Substitutions in a nanobody directed against a ThiamineS protein

The target was the ThiamineS protein of Dethiobacter alkaliphilus.

Target sequence: MKVIRVFLHNFLDTYSGQGPETELEILDGWQVRDVLAAIGIEPEIIGVVLVNKKLADKDTEIKANDRVDLYPLFGGG

Starting nanobody, numbered sequentially along the chain: QVQLQESGGGLVQAGGSLRLSCAVSGIIVSNYNVYWYRQAPGKQRELVAIIFSNGDTVYADSAKGRFTISRDNTKNTVYLQMDNLKPEDTAVYYCNAPDRYNGYWGQGTQVTVSS

A model of the two together, with the target as the first chain:
């Protein structure tokens, strides 16, 4: 079983139903965009992705035991 | 009301340095993650660096080793020190301080690096 920790920052915790931190089972070859789909977050609302505290993007491959931090994109006024 | 004001941009020769400032009023800047973005003409806005409220920092690959983000809590100001500048660093630089639901943006400061 391959599991990651996902941290949902700012308003993103509203997608989890279980608070700002959740565990997610993943499959081989998953990327951050697959994590977003599993949680139900549209990729367009994500502005910053960290994988293991390093800046990443939505095409970054995810491995078991990774930490993923997600921050929303805020539009300018 | 919250205001972010970027300054410190200008014209500099390649290899030179600039220090950008993001002066903040209306919020205590150390309670926020603060981002520097840049946007060159005809390109999408891209992240340059983040300083988190706890003081941790992250950098885009294009910035690593050349740029340093920092914060002075007594001046409520975030800085971006840019060293060894290259023509491809030419862009408008913006600071951004999001809270739970909203983001606060500055107006931007132009950086132009000549060869």
């Amino acid at each position: 079983m391959k599991v990651i920790r996902v941290f949902l920052h700012n308003f993103l915790d509203t997608y989890s139903g279980q608070g700002p931190e959740t565990e997610l089972e993943i499959l081989d070859g998953w990327q951050v965009r697959d994590v977003l789909a599993a949680i139900g977050i549209e990729p367009e609302i994500i502005g910053v992705v960290l994988v293991n505290k390093k800046l990443a993007d939505k095409d970054t491959e995810i491995k078991a035991n990774d930490r993923v931090d997600l921050y929303p994109l805020f539009g300018g006024g | 009301q919250v205001q972010l004001q970027e300054s410190g941009g200008g014209l500099v020769q390649a290899g030179g340095s600039l220090r950008l400032s993001c002066a903040v009023s209306g919020i205590i800047v150390s309670n926020y993650n603060v981002y520097w973005y840049r946007q060159a003409p005809g390109k999408q806005r891209e992240l340059v660096a983040i300083i988190f409220s706890n003081g941790d920092t992250v950098y885009a690959d294009s910035a690593k080793g050349r740029f340093t983000i920092s914060r002075d809590n007594t001046k409520n100001t975030v800085y971006l020190q840019m060293d060894n500048l290259k023509p491809e660093d030419t862009a408008v630089y913006y600071c951004n301080a999001p809270d739970r639901y909203n983001g606060y943006w500055g107006q931007g400061t132009q950086v132009t690096v000549s060869s």

All structures and binding changes described here were predicted by computation, and none was observed experimentally.

(1) What P98V did, in the prediction, was boost binding. Binder P98, in CDR3, had packed against F74 in a target loop, and valine kept that contact. Elsewhere, binder V58 came to rest against target L55. Valine may suit the aromatic ring better or free the backbone from proline's constraint, although the contacts did not distinguish these explanations. This mutant became the incumbent, the best design so far and the basis for further substitutions.

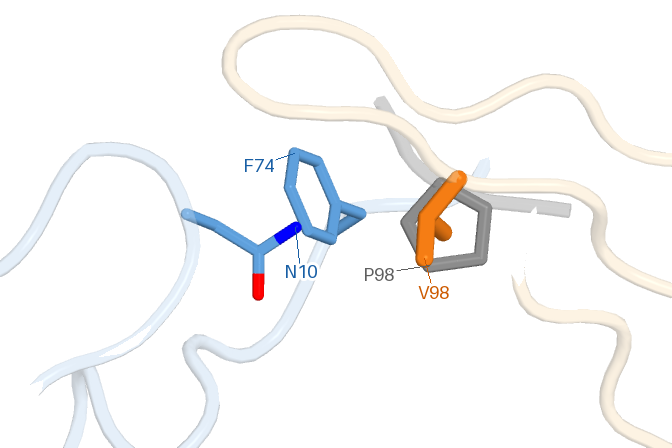
P98V near target N10 and F74, with the old side chain in gray, the new one in orange and target residues in blue. The close-ups each come from a single predicted structure, whose polar contacts are dashed; the text counts only contacts that most of the models share.

(2) With Y35R, the binder was expected to bind less tightly than the incumbent. The CDR1 tyrosine had lain against V48 on a target strand. Arginine did the same and added a hydrogen bond to the backbone of target P72. That bond may not have repaid the cost of placing a positive charge beside a hydrophobic surface. The incumbent was retained.

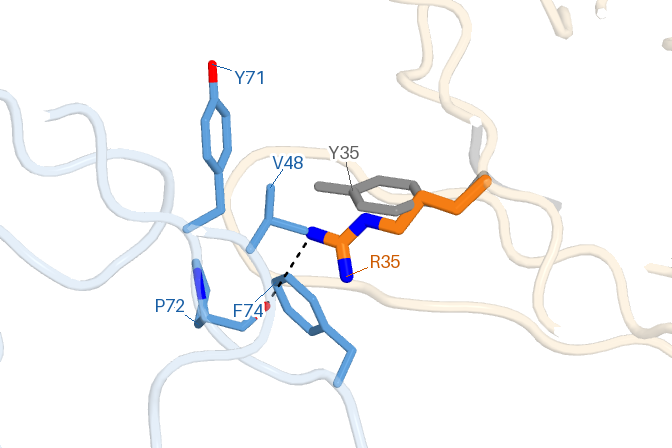
Y35R with target V48, Y71, P72 and F74.

(3) When it came to N33D/Y35R, predicted binding improved. Binder R35 again met target V48 and hydrogen-bonded to the P72 backbone, while CDR1 residue 33 only grazed target Y71, whether as asparagine or aspartate. Binder V58 and W105 lost their packing against target L55 and G76, respectively. Since Y35R alone had been unfavorable, N33D made the difference in this background, possibly by balancing the charge of the nearby arginine. Both substitutions were carried forward.

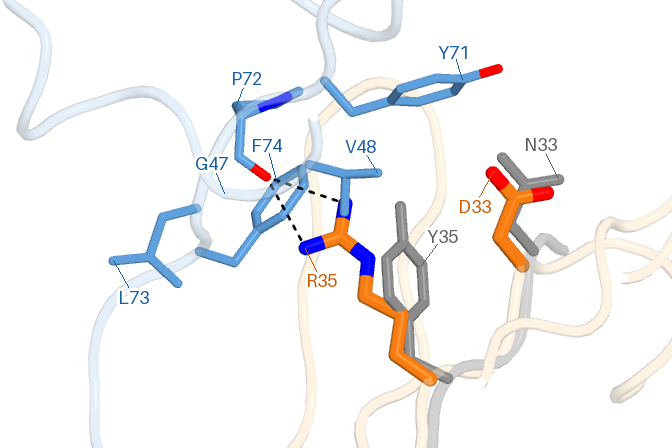
N33D/Y35R with target residues including V48, Y71, P72 and F74.

(4) Our model estimated that R100N/Y101L greatly diminished binding. In CDR3, R100 had formed a salt bridge with target D13 and hydrogen bonds to the backbone of target N10 and F11. Asparagine preserved only the packing against N10. Binder Y101 had packed against the F11 ring, whereas leucine merely brushed target F74. The loop probably lost both polar and aromatic anchoring, although the cost could not be divided between the substitutions. Neither was kept.

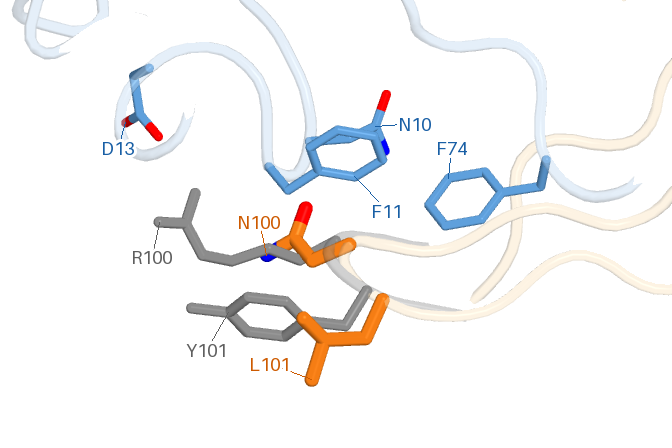
R100N/Y101L with target N10, F11, D13 and F74.

(5) What R35G did was sharply reduce predicted binding. Glycine has no side chain to cover target V48 or donate a hydrogen bond to the P72 backbone, and the mutant could not be placed on the target with confidence. This suggested that the binding arrangement depended on a substantial side chain at binder position 35. The arginine stayed.

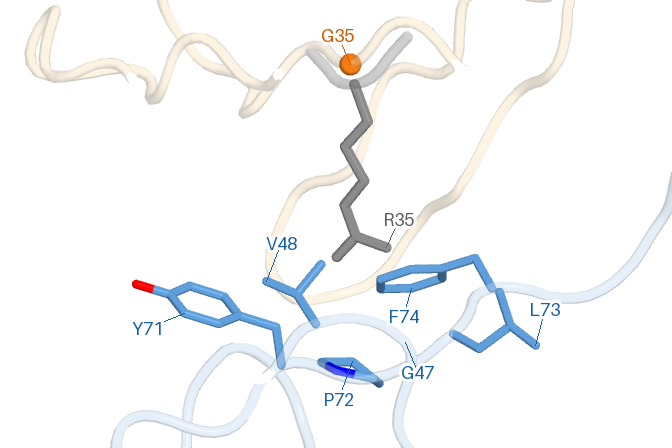
R35G laid onto the earlier design's pose, with target residues including V48, Y71, P72 and F74.

(6) With R35V, the binder was expected to bind far less tightly. Again, no reliable bound arrangement emerged. Valine is chemically compatible with target V48, but it is much shorter than arginine or the original tyrosine and cannot hydrogen-bond through its side chain. Hydrophobicity without reach therefore appeared insufficient here, and the incumbent stood.

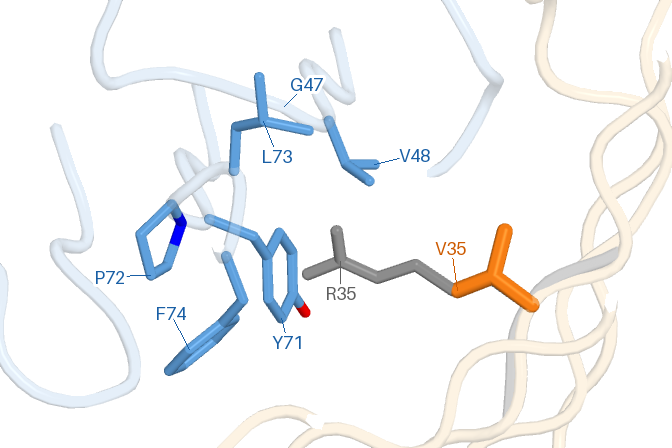
R35V laid onto the earlier design's pose, with target residues including V48, Y71, P72 and F74.

(7) In the case of I28T/N54D, predicted binding got better. Neither position, 28 in CDR1 or 54 in CDR2, touched the target consistently before or after substitution, so the contacts did not explain the gain. An effect on loop conformation or overall charge was possible, but neither substitution could be credited individually. The pair entered the incumbent.

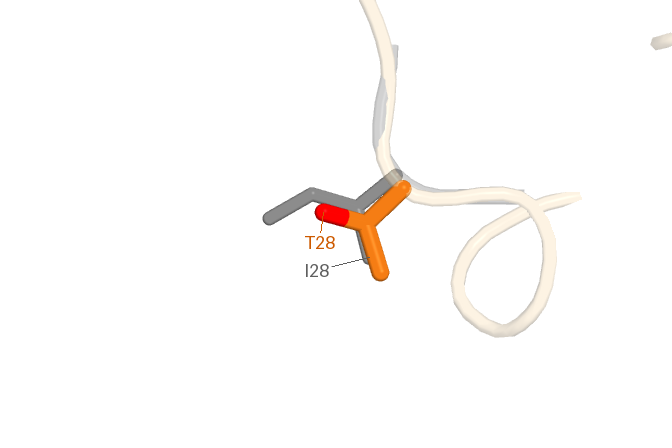
I28T, with no target residue close enough to be drawn.

(8) Our model estimated that V98L/Y101K severely weakened binding. In the incumbent, these CDR3 residues packed against target F74 and F11, respectively, but the mutant's position on the target was uncertain. Leucine may have crowded F74, and lysine would be a poor substitute for a ring beside F11. Both mutants that replaced Y101 had now fared badly, though each carried a second change. The pair was discarded.

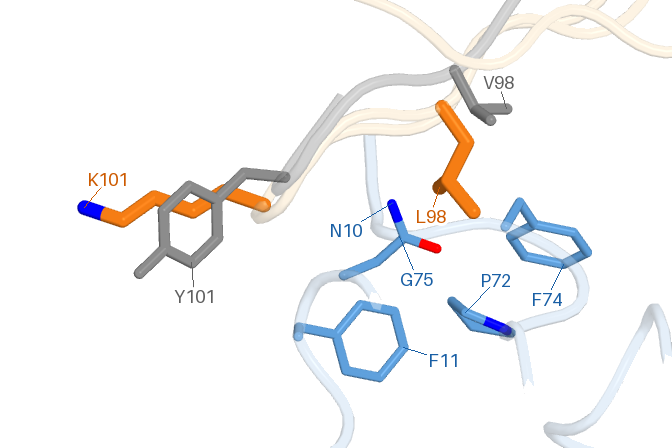
V98L/Y101K with target N10, F11, P72, F74 and G75.

(9) What I50V/N102M did was reduce predicted binding. Binder I50, in CDR2, had packed against target V48, which the shorter valine scarcely reached. In CDR3, methionine had the same marginal contact with target F74 as N102. Looser hydrophobic packing at V48 was a plausible cause, although a contribution from N102M was not excluded. The incumbent was unchanged.

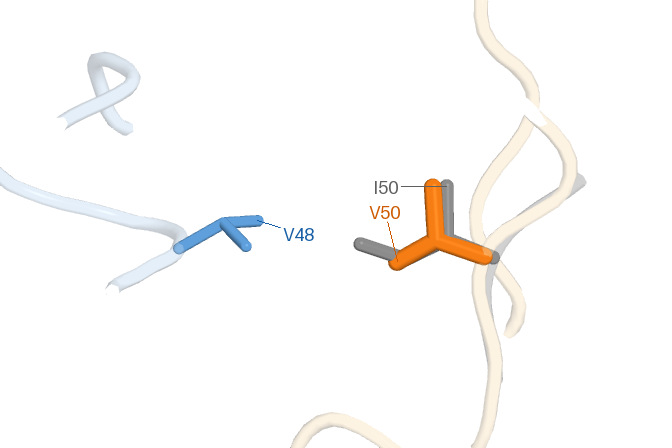
I50V with target V48.

(10) With F52M, the binder was expected to bind less tightly. This CDR2 position packed against Y71 on a target strand both before and after substitution. A flat, rigid phenyl ring probably complemented the tyrosine better than a flexible methionine chain did. F52 was retained.

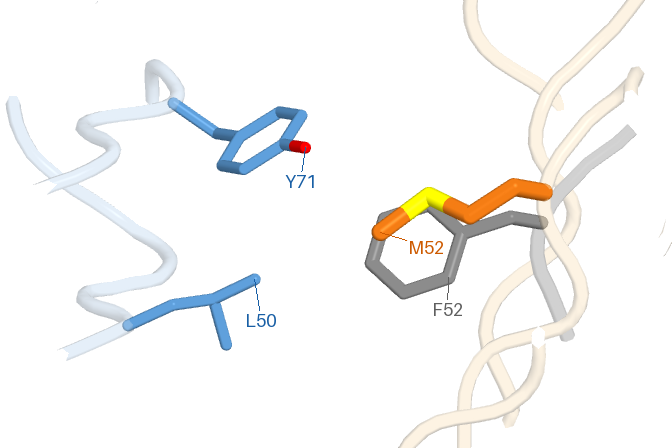
F52M with target L50 and Y71.

(11) When it came to D56E/D99E, predicted binding stayed about where it was. In CDR2, D56 had no consistent target contact, and glutamate only just reached target K53. In CDR3, E99 preserved the backbone hydrogen bond that D99 made to target N10, as might be expected of an interaction involving the main chain. Both substitutions conserved charge, and neither was adopted.

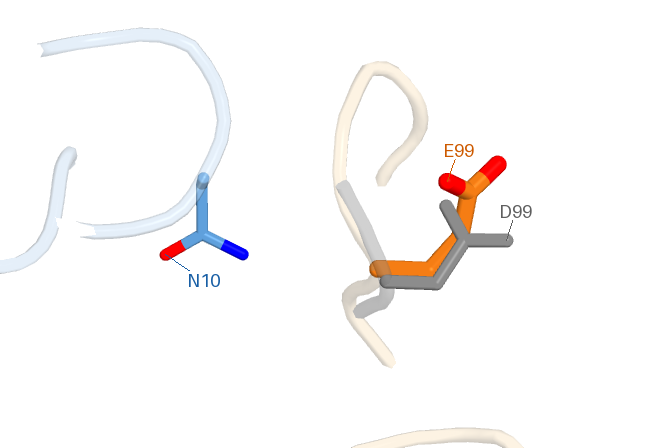
D99E with target N10.

(12) Our model estimated that N102D/G103F greatly diminished binding. Both CDR3 residues had lightly touched target F74. Aspartate lost that contact, whereas the new phenylalanine packed against F74, and binder R100 gained a hydrogen bond to target T14. These added contacts did not account for the decline. Replacing glycine may have strained the loop, or the negative charge may have been poorly accommodated. The incumbent stood.

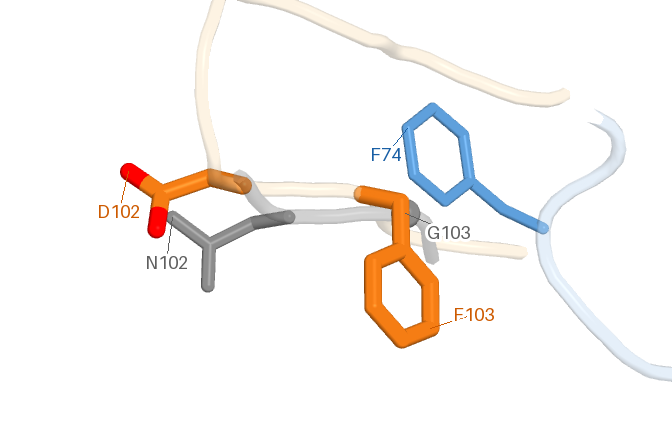
N102D/G103F with target F74.

(13) What D33M did was sharply lower predicted binding. Binder D33 had hardly touched target Y71, whereas methionine packed against both Y71 and V48. More hydrophobic contact was thus no guarantee of improvement. The result was consistent with an indirect role for the aspartate, perhaps as a counter-charge to binder R35. D33 was kept.

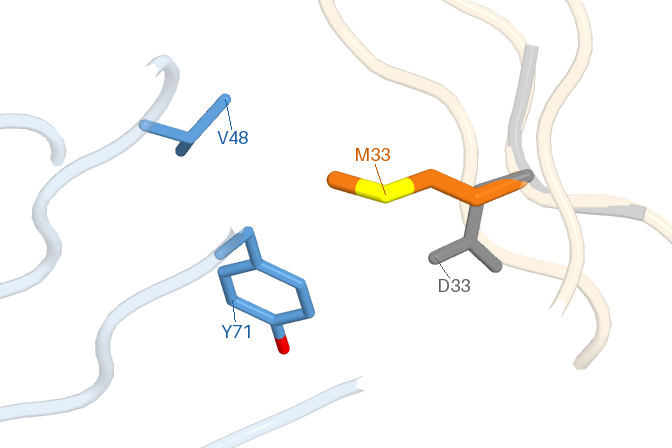
D33M with target V48 and Y71.

(14) With D33I/Y59M, the binder was expected to bind far less tightly. I33 packed more closely against target Y71 than aspartate had, while CDR2 residue 59 remained at the fringe of target L55. Binder Y37 gained a hydrogen bond to the backbone of target G47, and binder V58 lost its packing against target L50. Removal of D33 was a likely cause, given mutant 13, but Y59M was not examined alone. Neither substitution was carried forward.

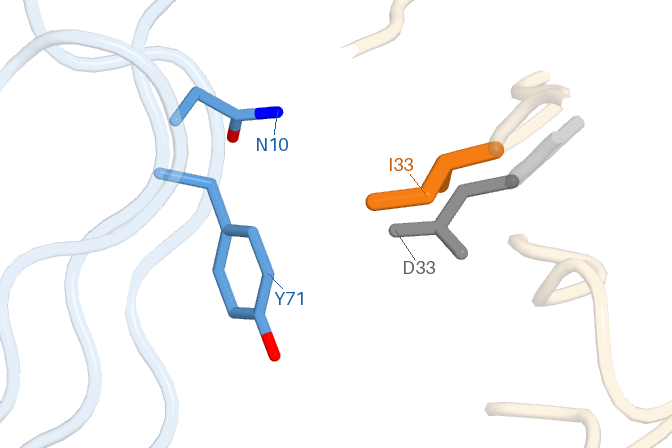
D33I with target N10 and Y71.

(15) In the case of D33N/N102Q, predicted binding became much worse. The contacts offered no explanation, since binder residue 33 still grazed target Y71 and residue 102 still grazed target F74. Asparagine preserves the size of aspartate but lacks its charge, so the outcome agreed with a need for negative charge near binder R35. The glutamine could also have contributed. The incumbent was retained.

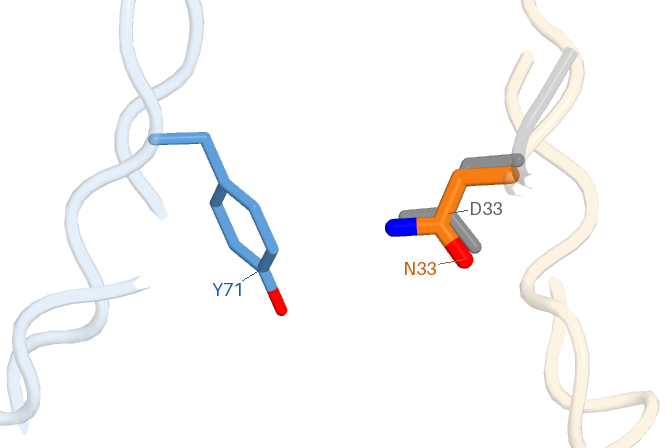
D33N with target Y71.

(16) Our model estimated that D56E left binding essentially unchanged. Neither acidic side chain made a lasting contact with the target, and the faint approach to target K53 in mutant 11 did not recur. This CDR2 position appeared indifferent to the extra length, and D56 remained.

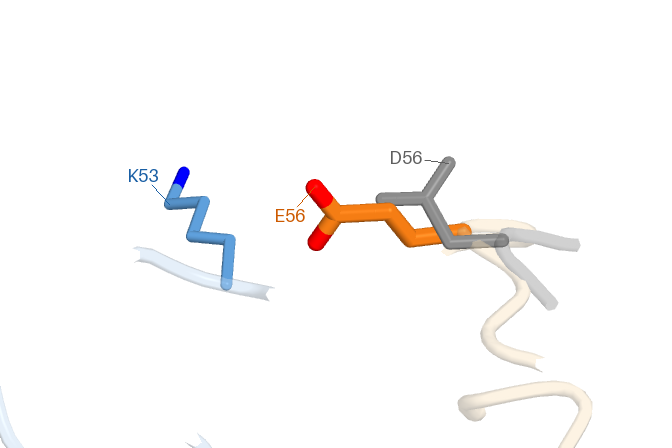
D56E with target K53.

(17) What Y32L did was leave predicted binding much as it was. Neither tyrosine nor leucine at this CDR1 position engaged the target consistently, suggesting that the ring contributed little to the interface. The substitution was not adopted.

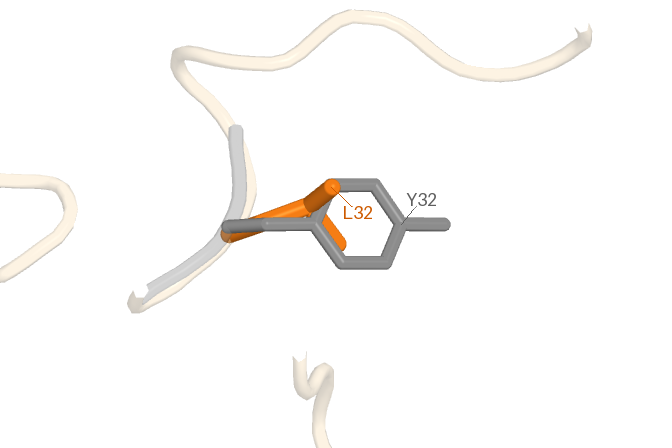
Y32L, with no target residue close enough to be drawn.

(18) With N96V, the binder was expected to bind more tightly. Residue 96, at the base of CDR3, had no stable target contact in either form, but binder R35 now also packed against target F74. Valine may have acted indirectly, giving the arginine and the target ring a more suitable nonpolar neighbor. This mutant became the incumbent.

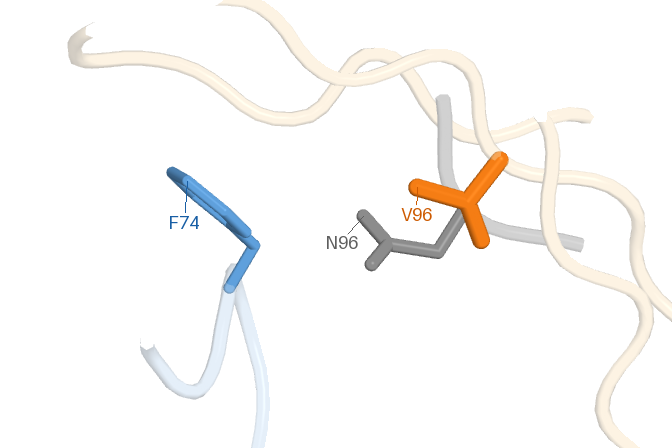
N96V with target F74.

(19) When it came to I50G, predicted binding got far worse. Glycine lost the isoleucine's packing against target V48, and binder R35 also lost its contact with target F74. Removing the side chain probably left a cavity and loosened the surrounding interface. Together with mutant 9, this suggested that position 50 needed hydrophobic bulk. I50 was retained.

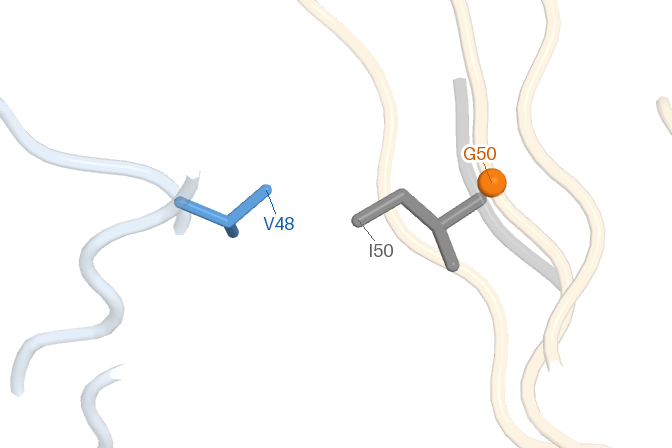
I50G with target V48.

The best design overall was mutant 18, which carried I28T/N33D/Y35R/N54D/N96V/P98V. It was predicted to bind far better than the starting nanobody, with a confidently modelled interface.

Final sequence: QVQLQESGGGLVQAGGSLRLSCAVSGITVSNYDVRWYRQAPGKQRELVAIIFSDGDTVYADSAKGRFTISRDNTKNTVYLQMDNLKPEDTAVYYCVAVDRYNGYWGQGTQVTVSS

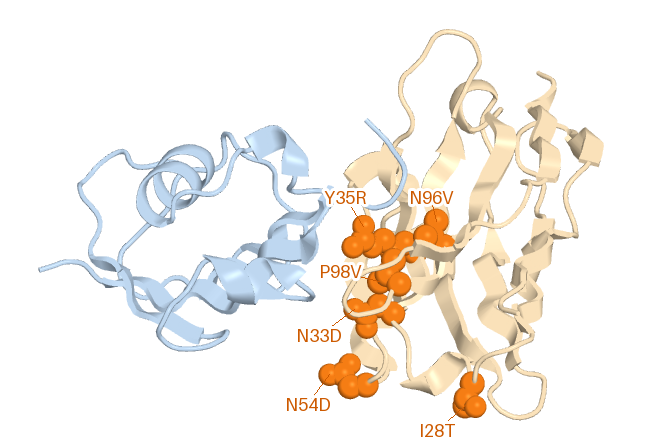
The final complex, with the target in pale blue, the binder in pale orange and side chains that differ from the start as orange spheres.

Overall, the predictions favored a binder that covered the target's hydrophobic strand surface and engaged the regions around F11 and F74. Target V48 called for a full-sized aliphatic residue at binder position 50, and target Y71 for a ring at 52. Binder F52 and V58 also met target L50, and framework L47 met L55. Position 35 needed reach, with arginine spanning target V48, F74 and the P72 backbone, but arginine was favored only with aspartate at 33. Around target F74, valine was preferred at binder positions 96 and 98, while framework W105 supplied packing and a hydrogen bond to the target backbone.

At target N10, F11 and D13, the favored arrangement combined a backbone hydrogen bond from binder residue 99, a long cationic side chain at 100 and an aromatic ring at 101, although the evidence here came from paired substitutions. The predictions argued against shrinking binder residues 35 or 50, neutralizing D33, replacing R100 and Y101, or combining an acidic residue at 102 with a bulky one at 103. Added packing was not favored when it came at the expense of D33 or its likely charge partnership with R35.